Designing a nanobody against a DUF1653 domain-containing protein

The target is a protein containing DUF1653, a domain of unknown function, and the sequence used here may cover only one domain of it.

Target sequence: MNKIPNGIYEHYKGKQYEVLGIVHHSETVEPLVLYKALYEIPQFGKDSLWVRPLKIFTENVMVNGKETPRFKFVRKK

Starting binder, a nanobody (VHH) of 118 residues: QVKLEESGGGLVQAGGSLRLSCAASGSTDDIGIRGWFRQAPGKEREFVADIIIINGRTYYADSVKGRFTIYRDNYKNTVYLQMNSLKPEDTAVYYCNALDSDSLQAYWGQGTQVTVSS

Predicted starting complex, target first:
């Protein structure tokens, strides 16, 4: 699963992010989701950019005994 | 769902030392950064120090390098700030901070007052 739509995603803990695309680690070729926080993070300010391995971004996690997407697609931007 | 509780603040003379503690409780498995900010009256809250939980790397504001040391006790789920060679300029409310590396949610304690008299 090497591609996901760009747009707004919601983490299961409630915060939202904008996925900007897939990038690759230049040494390992690992696909990483590039995403932007839609709120201010203390050390990193507004509109900070983050990466997460695509496998981890797209997996389900167990929340209160229920399989839940780590990030759920909400809408295109 | 993460609670942070600071302790160890107080009044100290310039040149003195204090150690702040920040105990974390609740759903802490995803916390990746623990740190300290401070806010003096009439000023913006500013970064002091942090520690990256996975590898133990530490970062400091220039104003505290060489005087302050952040360290952790993972068994107690507690982070400490050792403050040496204190100056009146260090007077502030000190807030501990935690960043969830999964959700990027930030958590704050209630603050502990540090007052450095000249």
């Amino acid at each position: 699963m090497n591609k996901i739509p760009n747009g707004i995603y919601e983490h299961y803990k409630g915060k939202q992010y904008e996925v900007l695309g897939i990038v690759h680690h230049s040494e390992t070729v690992e696909p990483l989701v590039l995403y932007k926080a839609l709120y201010e993070i203390p050390q990193f300010g507004k509109d900070s950019l983050w990466v997460r391995p695509l496998k981890i971004f797209t997996e389900n996690v167990m929340v209160n005994g229920k399989e839940t997407p780590r990030f759920k697609f909400v809408r295109k931007k | 769902q993460v609670k942070l509780e600071e302790s160890g603040g107080g009044l100290v003379q310039a040149g003195g030392s204090l150690r702040l503690s920040c105990a974390a409780s609740g759903s802490t498995d995803d916390i990746g950064i623990r740190g300290w900010f401070r806010q003096a009256p009439g000023k913006e809250r500013e970064f002091v120090a942090d520690i990256i939980i996975i590898n133990g790397r530490t970062y400091y504001a220039d104003s505290v390098k060489g005087r302050f040391t952040i360290y952790r006790d993972n068994y107690k789920n507690t982070v400490y700030l050792q403050m040496n060679s204190l100056k009146p300029e260090d007077t502030a409310v000190y807030y501990c901070n935690a960043l969830d590396s999964d959700s990027l949610q930030a958590y704050w304690g209630q603050g502990t007052q540090v007052t450095v008299s000249s």

The site combines target strand residues His11, Lys15, Tyr17, Trp50 and Arg52 with loop residues Tyr12, Lys13, Tyr39, Ile41, Pro42, Gln43, Phe44 and Arg70. It thus offers positive charges, aromatic rings and a partly hydrophobic loop. The starting nanobody meets it mainly through CDR3, with additional contacts from CDR1 and the framework.

Every structure and every effect on binding described here is computed, not measured. Numbering runs sequentially along each chain and follows no antibody scheme. Mutations are always in the binder, and each variant is made from and compared with the parent, the best design up to that point.

1. With p.Gly56Asn, predicted binding is essentially unchanged. This CDR2 position makes no lasting contact with the target as either glycine or asparagine, so the added amide appears to have no partner. The parent keeps Gly56.

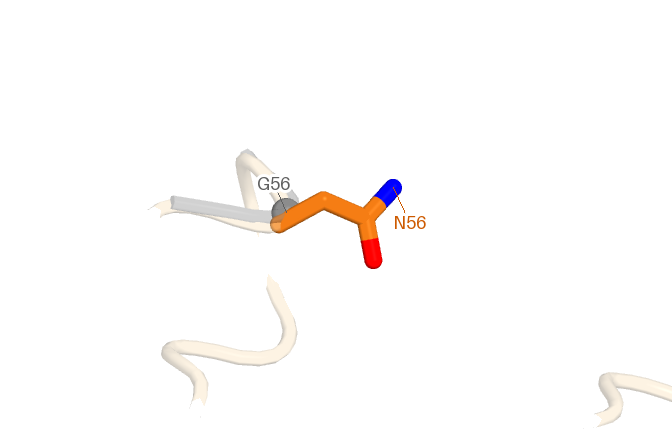
The p.Gly56Asn mutation, with the old side chain in gray and the new one in orange; target residues, blue in these close-ups, are too distant to appear here. Here and below, any dashes link polar atoms that lie close in one sampled model; some don't hold up in repeat predictions, and the text doesn't count them.

2. The variant p.Ser101Phe + p.Asp102Tyr is expected to be a much weaker binder. In the parent's CDR3, Ser101 forms a backbone hydrogen bond with target Arg52. Asp102 forms salt bridges with target Arg52 and Arg70 and hydrogen bonds with target His11 and Tyr12. The variant cannot be placed on the target with confidence. Lost charge and added aromatic bulk are both plausible causes, and the pair is discarded.

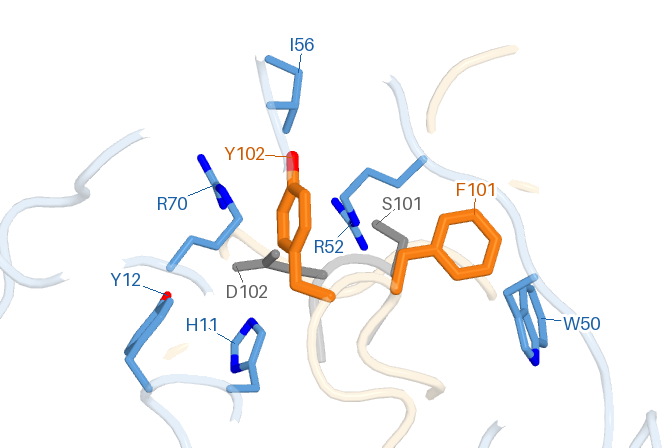
The p.Ser101Phe + p.Asp102Tyr mutations, with target His11, Tyr12, Trp50, Arg52 and Arg70.

3. On its own, p.Asp102Pro is strongly disfavored by the calculation. Again no reliable binding pose emerges. Proline has neither a carboxylate for the target arginines nor a backbone NH to donate, and it constrains the loop. Any of these may matter, since Asp102 binds target His11 and Arg52 through backbone hydrogen bonds as well as through its side chain. The parent stands.

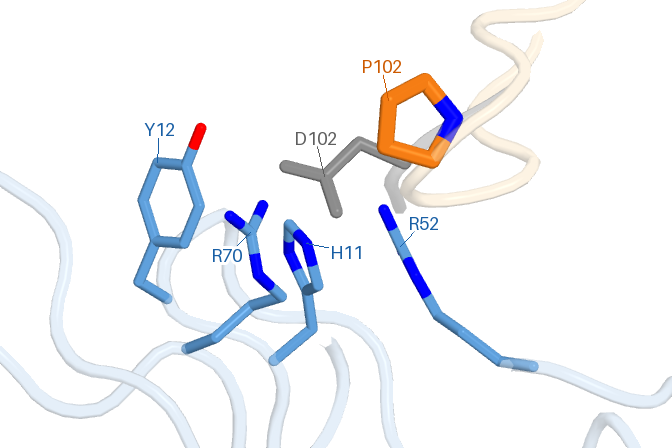
The p.Asp102Pro mutation, with target His11, Tyr12, Arg52 and Arg70.

4. The modelled interaction gets weaker with p.Asp50Trp + p.Leu104Lys. In CDR2, Asp50 only grazes target Gln43, whereas tryptophan rests against both Gln43 and Phe44. Meanwhile binder Phe37 and Asn97 lose their contacts with that glutamine. In CDR3, Leu104 lies against target Tyr17, Ile41 and Trp50. Lysine reaches the same residues but loses the backbone hydrogen bond to target Tyr39 and brings a positive charge near target Arg52. Repulsion there or crowding by the tryptophan could be responsible, and neither mutation is kept.

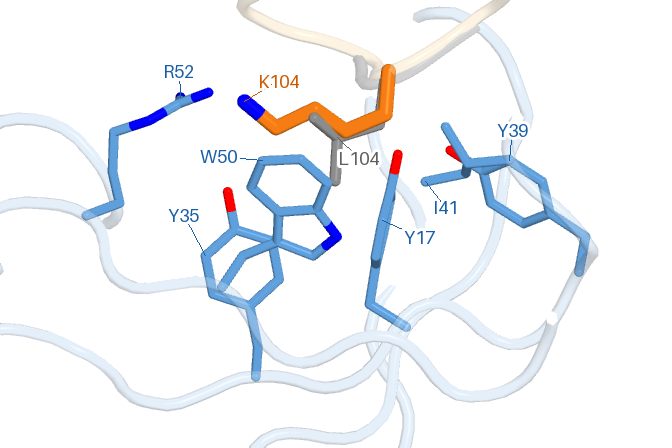
The p.Leu104Lys mutation, with target Tyr17, Tyr39, Ile41, Trp50 and Arg52.

5. Together, p.Asp102Glu + p.Ser103Gly are predicted to boost binding. Glutamate retains the salt bridges with target Arg52 and Arg70. It gives up the hydrogen bond to target Tyr12, but its longer chain now lies against Tyr12 and Lys13 as well as His11. Glycine loses the serine's packing against target His11 and Lys13 while preserving the backbone hydrogen bonds to target Tyr17 and Tyr39. Binder Ser101 also loses its bond to target Arg52. The longer acid may fit better, perhaps with room provided by the glycine, but their contributions cannot be separated. This variant becomes the parent.

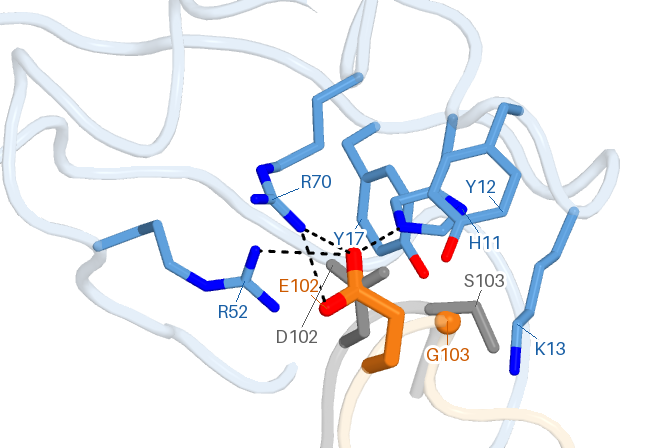
The p.Asp102Glu + p.Ser103Gly mutations, with target His11, Tyr12, Lys13, Tyr17, Arg52 and Arg70.

6. Predicted binding is improved by p.Ile33Leu. In CDR1, isoleucine touches only target Phe44, while leucine also reaches target Gln43. Framework Phe47 comes into contact with Gln43 too. The two side chains are isomers, so the gain probably reflects shape: branching farther from the backbone seems to suit this target loop. Leu33 is carried forward.

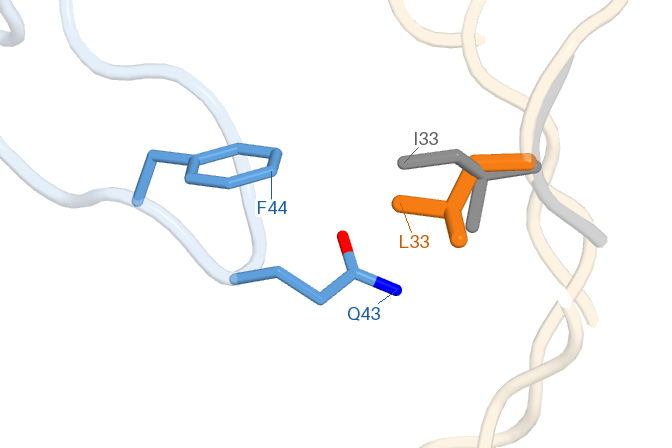
The p.Ile33Leu mutation, with target Gln43 and Phe44.

7. The mutation p.Asp100Tyr is predicted to diminish binding sharply. Asp100, in CDR3, lies against target Lys13 and forms a salt bridge with it. Tyrosine still touches the lysine but cannot pair with its charge, and binder Asp30 and Glu102 lose their own contacts with it. The bulky ring may disturb the arrangement around Lys13, so the cost need not come from the missing charge alone. The parent is retained.

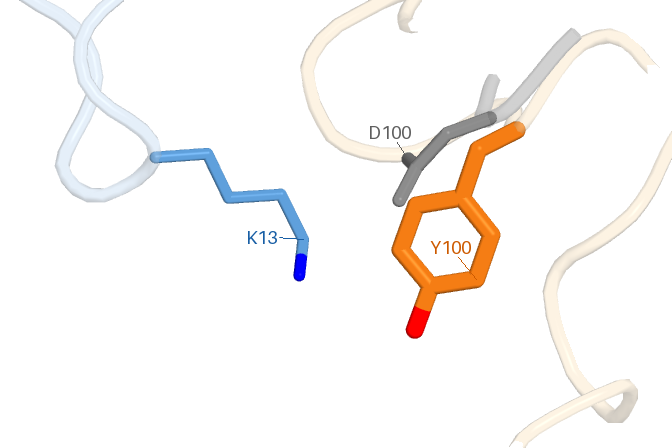
The p.Asp100Tyr mutation, with target Lys13.

8. With p.Leu104Ile, the modelled interaction gets much weaker. Leucine fits against target Tyr17, Ile41 and Trp50, with a backbone hydrogen bond to target Tyr39, whereas the isoleucine variant has no trustworthy pose. Hydrophobicity is nearly the same, which suggests that a branch next to the backbone fits poorly here. Leu104 stays.

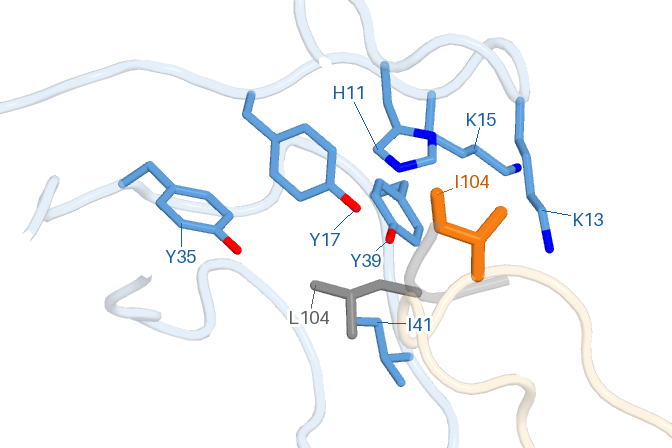
The p.Leu104Ile mutation, with target residues including Tyr17, Tyr39 and Ile41.

9. The variant p.Asp30Val is expected to be a weaker binder. In CDR1, Asp30 forms a salt bridge with target Lys13. Valine merely brushes the lysine, and binder Glu102 loses contact with it as well. An acid seems to suit this parent better than a small hydrophobic group beside the positive charge, and Asp30 remains.

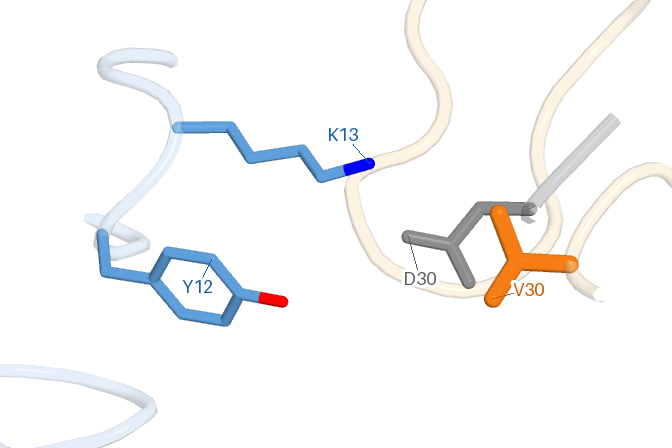
The p.Asp30Val mutation, with target Tyr12 and Lys13.

10. Predicted binding is greatly reduced by p.Asp30Thr + p.Leu33Phe. Like valine, threonine forfeits the salt bridge and hardly reaches target Lys13. Phenylalanine keeps the leucine's contact with target Phe44 but loses the one with Gln43. The drop exceeds that of variant 9, which hints that the ring fits poorly, although neither mutation is tested alone. Both are dropped.

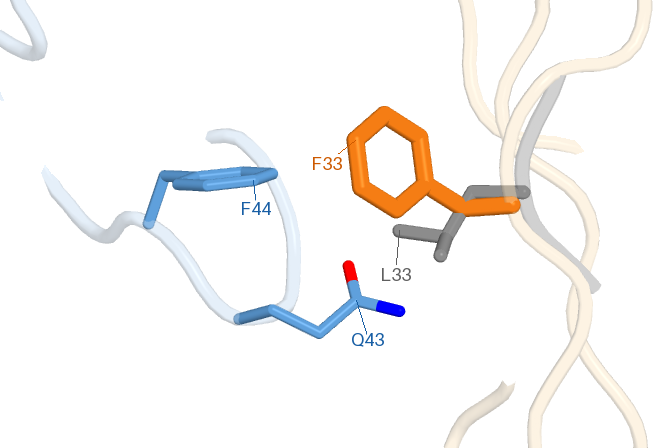
The p.Leu33Phe mutation, with target Gln43 and Phe44.

11. The calculation strongly disfavors p.Leu33Met + p.Glu102Asn. Methionine touches target Gln43 and Phe44 just as leucine does. Asparagine hydrogen-bonds to target His11, Tyr12, Arg52 and Arg70, and binder Ser101 regains its backbone bond to Arg52. However, the glutamate's salt bridges and packing are gone. A neutral amide is probably a poor substitute for a charge beside these arginines, though methionine may contribute to the loss. The parent is unchanged.

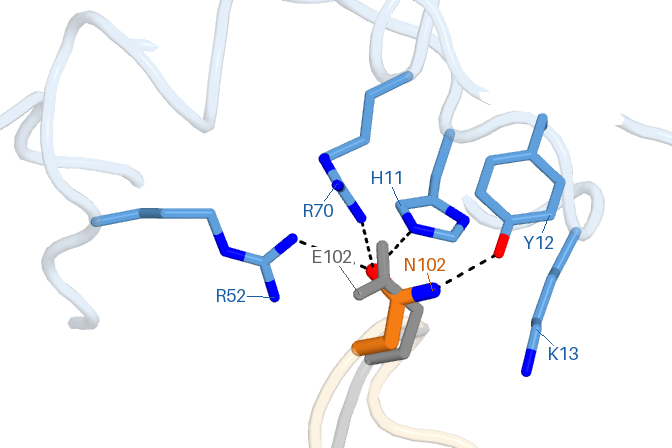
The p.Glu102Asn mutation, with target His11, Tyr12, Lys13, Arg52 and Arg70.

12. The pair p.Glu102Asp + p.Leu104Met is expected to give a far weaker binder. Aspartate preserves the salt bridges but lacks the glutamate's packing against target His11, Tyr12 and Lys13. Methionine still meets target Ile41 and Trp50 but no longer Tyr17. With the charge pairs intact, poorer fit at either position or both is the likely explanation. Neither mutation is adopted.

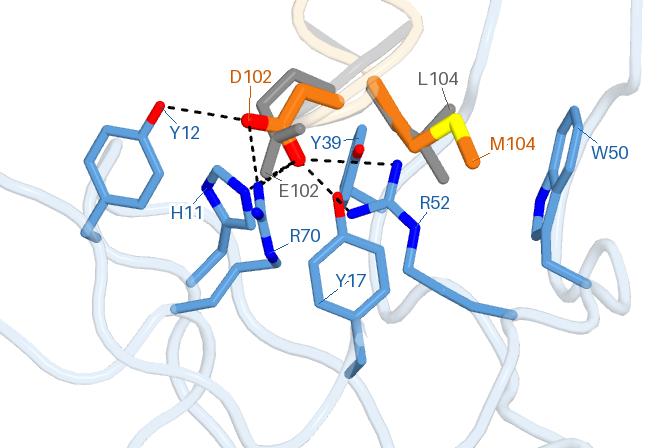
The p.Glu102Asp + p.Leu104Met mutations, with target His11, Tyr12, Tyr17, Tyr39, Trp50, Arg52 and Arg70.

13. The variant p.Asp100Thr + p.Gly103Asp is favored by the calculation. Asp103 keeps the backbone hydrogen bonds to target Tyr17 and Tyr39, adds packing against target His11 and Lys13, and forms a new salt bridge with target Lys15. Thr100 makes no persistent contact. The salt bridges from binder positions 30 and 100 to target Lys13 both disappear, as do the contacts of binder Glu102 with Lys13 and binder Leu104 with target Tyr17. The gains at 103 plausibly outweigh these losses, although the mutations are not tested separately. Read beside variant 7, this suggests that position 100 can do without its charge in this setting. The variant becomes the parent.

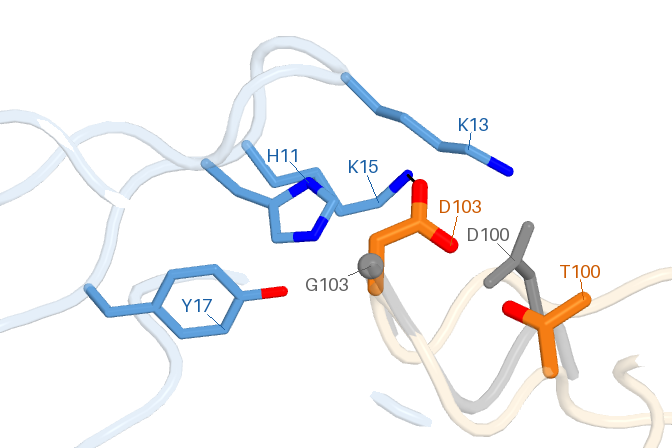
The p.Asp100Thr + p.Gly103Asp mutations, with target His11, Lys13, Lys15 and Tyr17.

14. For p.Glu102Asp + p.Asp103Pro, predicted binding is severely reduced. Asp102 still pairs with the target arginines but loses the backbone hydrogen bonds to target His11 and Arg52. Proline lies against target His11, Lys13 and Lys15, without the salt bridge or the backbone bonds to target Tyr17 and Tyr39. Binder Leu104 picks up a backbone bond to Tyr17. Since aspartate at 102 keeps its backbone bonds in earlier designs, proline is the likelier source of the distortion. The parent stands.

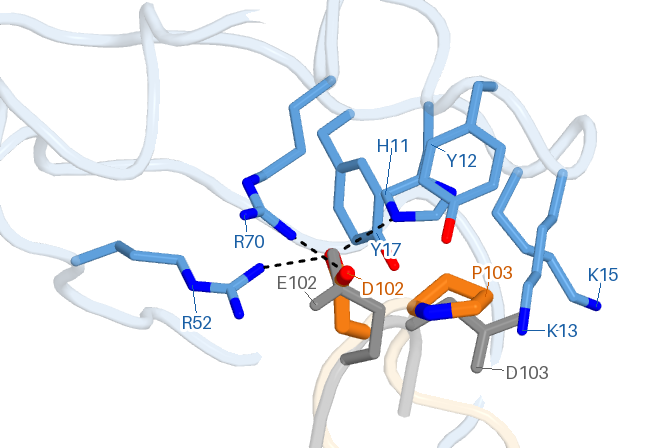
The p.Glu102Asp + p.Asp103Pro mutations, with target His11, Tyr12, Lys13, Lys15, Tyr17, Arg52 and Arg70.

15. The single mutation p.Asp103His is predicted to diminish binding. Histidine preserves the packing against target His11 and Lys13 and the backbone bonds to target Tyr17 and Tyr39. Only the salt bridge with target Lys15 goes missing, which supports a role for the negative charge. Asp103 is kept.

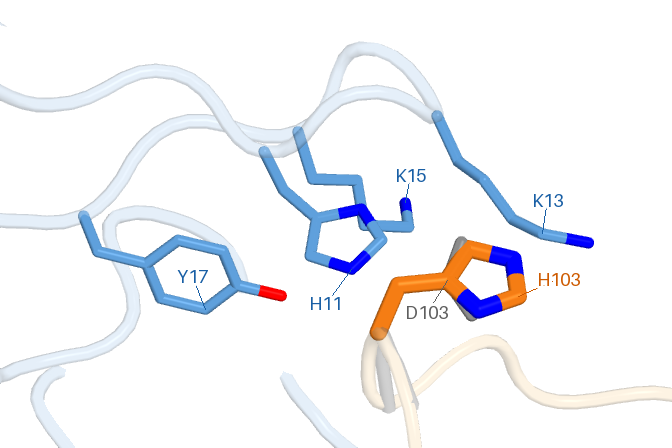
The p.Asp103His mutation, with target His11, Lys13, Lys15 and Tyr17.

16. With p.Asp50His + p.Ser101Asp, the modelled interaction gets weaker. Histidine, like the aspartate it replaces, scarcely meets target Gln43. Position 101 has a backbone hydrogen bond to target Arg52 in both parent and variant, and the new acid gains no salt bridge. Apart from binder Phe47 losing touch with Gln43, the contacts offer little explanation. The pair is not carried forward.

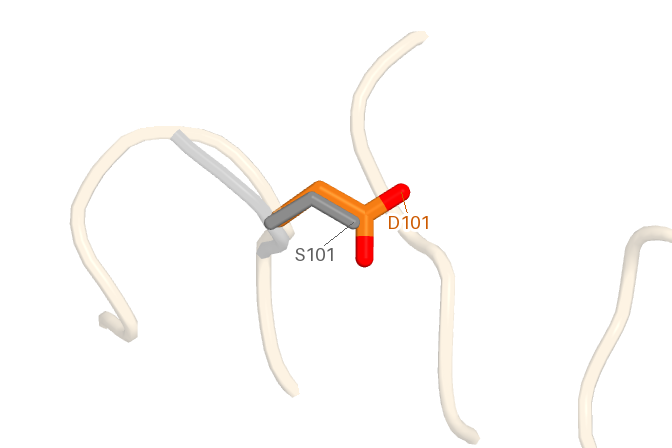
The p.Ser101Asp mutation, with no target residue near enough to be drawn.

17. The combination p.Asn97Arg + p.Ser101Gly is disfavored by the calculation. In CDR3, Arg97 retains the asparagine's hydrogen bond to target Gln43 and adds one to the backbone of target Pro42. Binder Asp50 gains a hydrogen bond to Gln43, while binder Leu33 loses contact with it. Gly101 keeps the backbone bond to target Arg52. Poorer packing or a more flexible loop may offset the added hydrogen bonds, but the contacts do not settle it. The parent is retained.

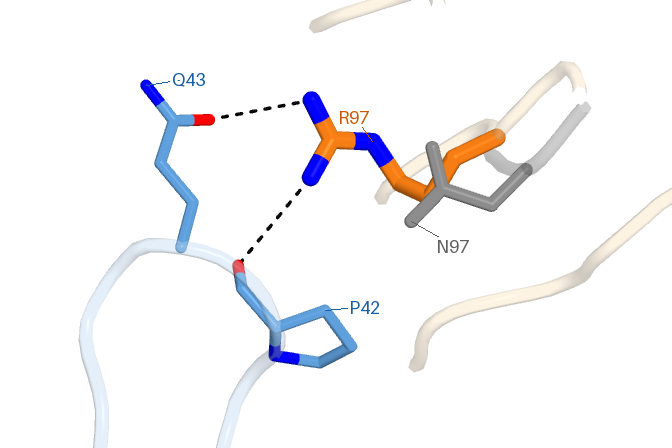
The p.Asn97Arg mutation, with target Pro42 and Gln43.

The best design overall is variant 13, which differs from the start by p.Ile33Leu + p.Asp100Thr + p.Asp102Glu + p.Ser103Asp. It is expected to be a much stronger binder than the starting nanobody, and its interface is predicted with confidence.

Final sequence: QVKLEESGGGLVQAGGSLRLSCAASGSTDDIGLRGWFRQAPGKEREFVADIIIINGRTYYADSVKGRFTIYRDNYKNTVYLQMNSLKPEDTAVYYCNALTSEDLQAYWGQGTQVTVSS

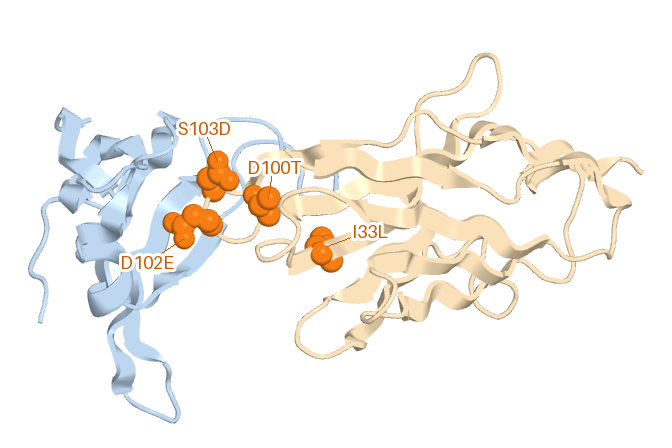
The whole final complex, with the target in pale blue, the binder in pale orange and the side chains that differ from the start as orange spheres.

For this target, the predictions favor an acidic CDR3 tip with a well-fitted hydrophobic neighbor. Binder position 102 needs an acid, with glutamate in the best designs, to pair with target Arg52 and Arg70 and lie against target His11 and Tyr12. Position 103 does best with aspartate facing target Lys15, and binder Gln105 also hydrogen-bonds to that lysine in the final model. Backbone hydrogen bonds from positions 101 to 103 fasten the loop to target His11, Tyr17, Tyr39 and Arg52. Position 104 prefers leucine against target Ile41 and Trp50.

The other half of the interface is the target loop from Ile41 to Phe44. Here the predictions favor leucine at binder position 33, alongside the existing packing by binder Phe37, Phe47, Leu99, Ala106 and Trp108 and the hydrogen bond from Asn97. Asp30 is worth retaining, although the final model has no salt bridge to target Lys13.

The calculations argue against proline or a neutral residue at 102, tyrosine at 100, histidine at 103 and isoleucine at 104. Proline at 103, lysine or methionine at 104, and larger residues at 33, 50 or 97 appear only in disfavored pairs, so the case against each is less certain. Throughout, the predictions reward acids placed to meet specific target charges, and side chains whose shape preserves the packing and backbone bonds around them.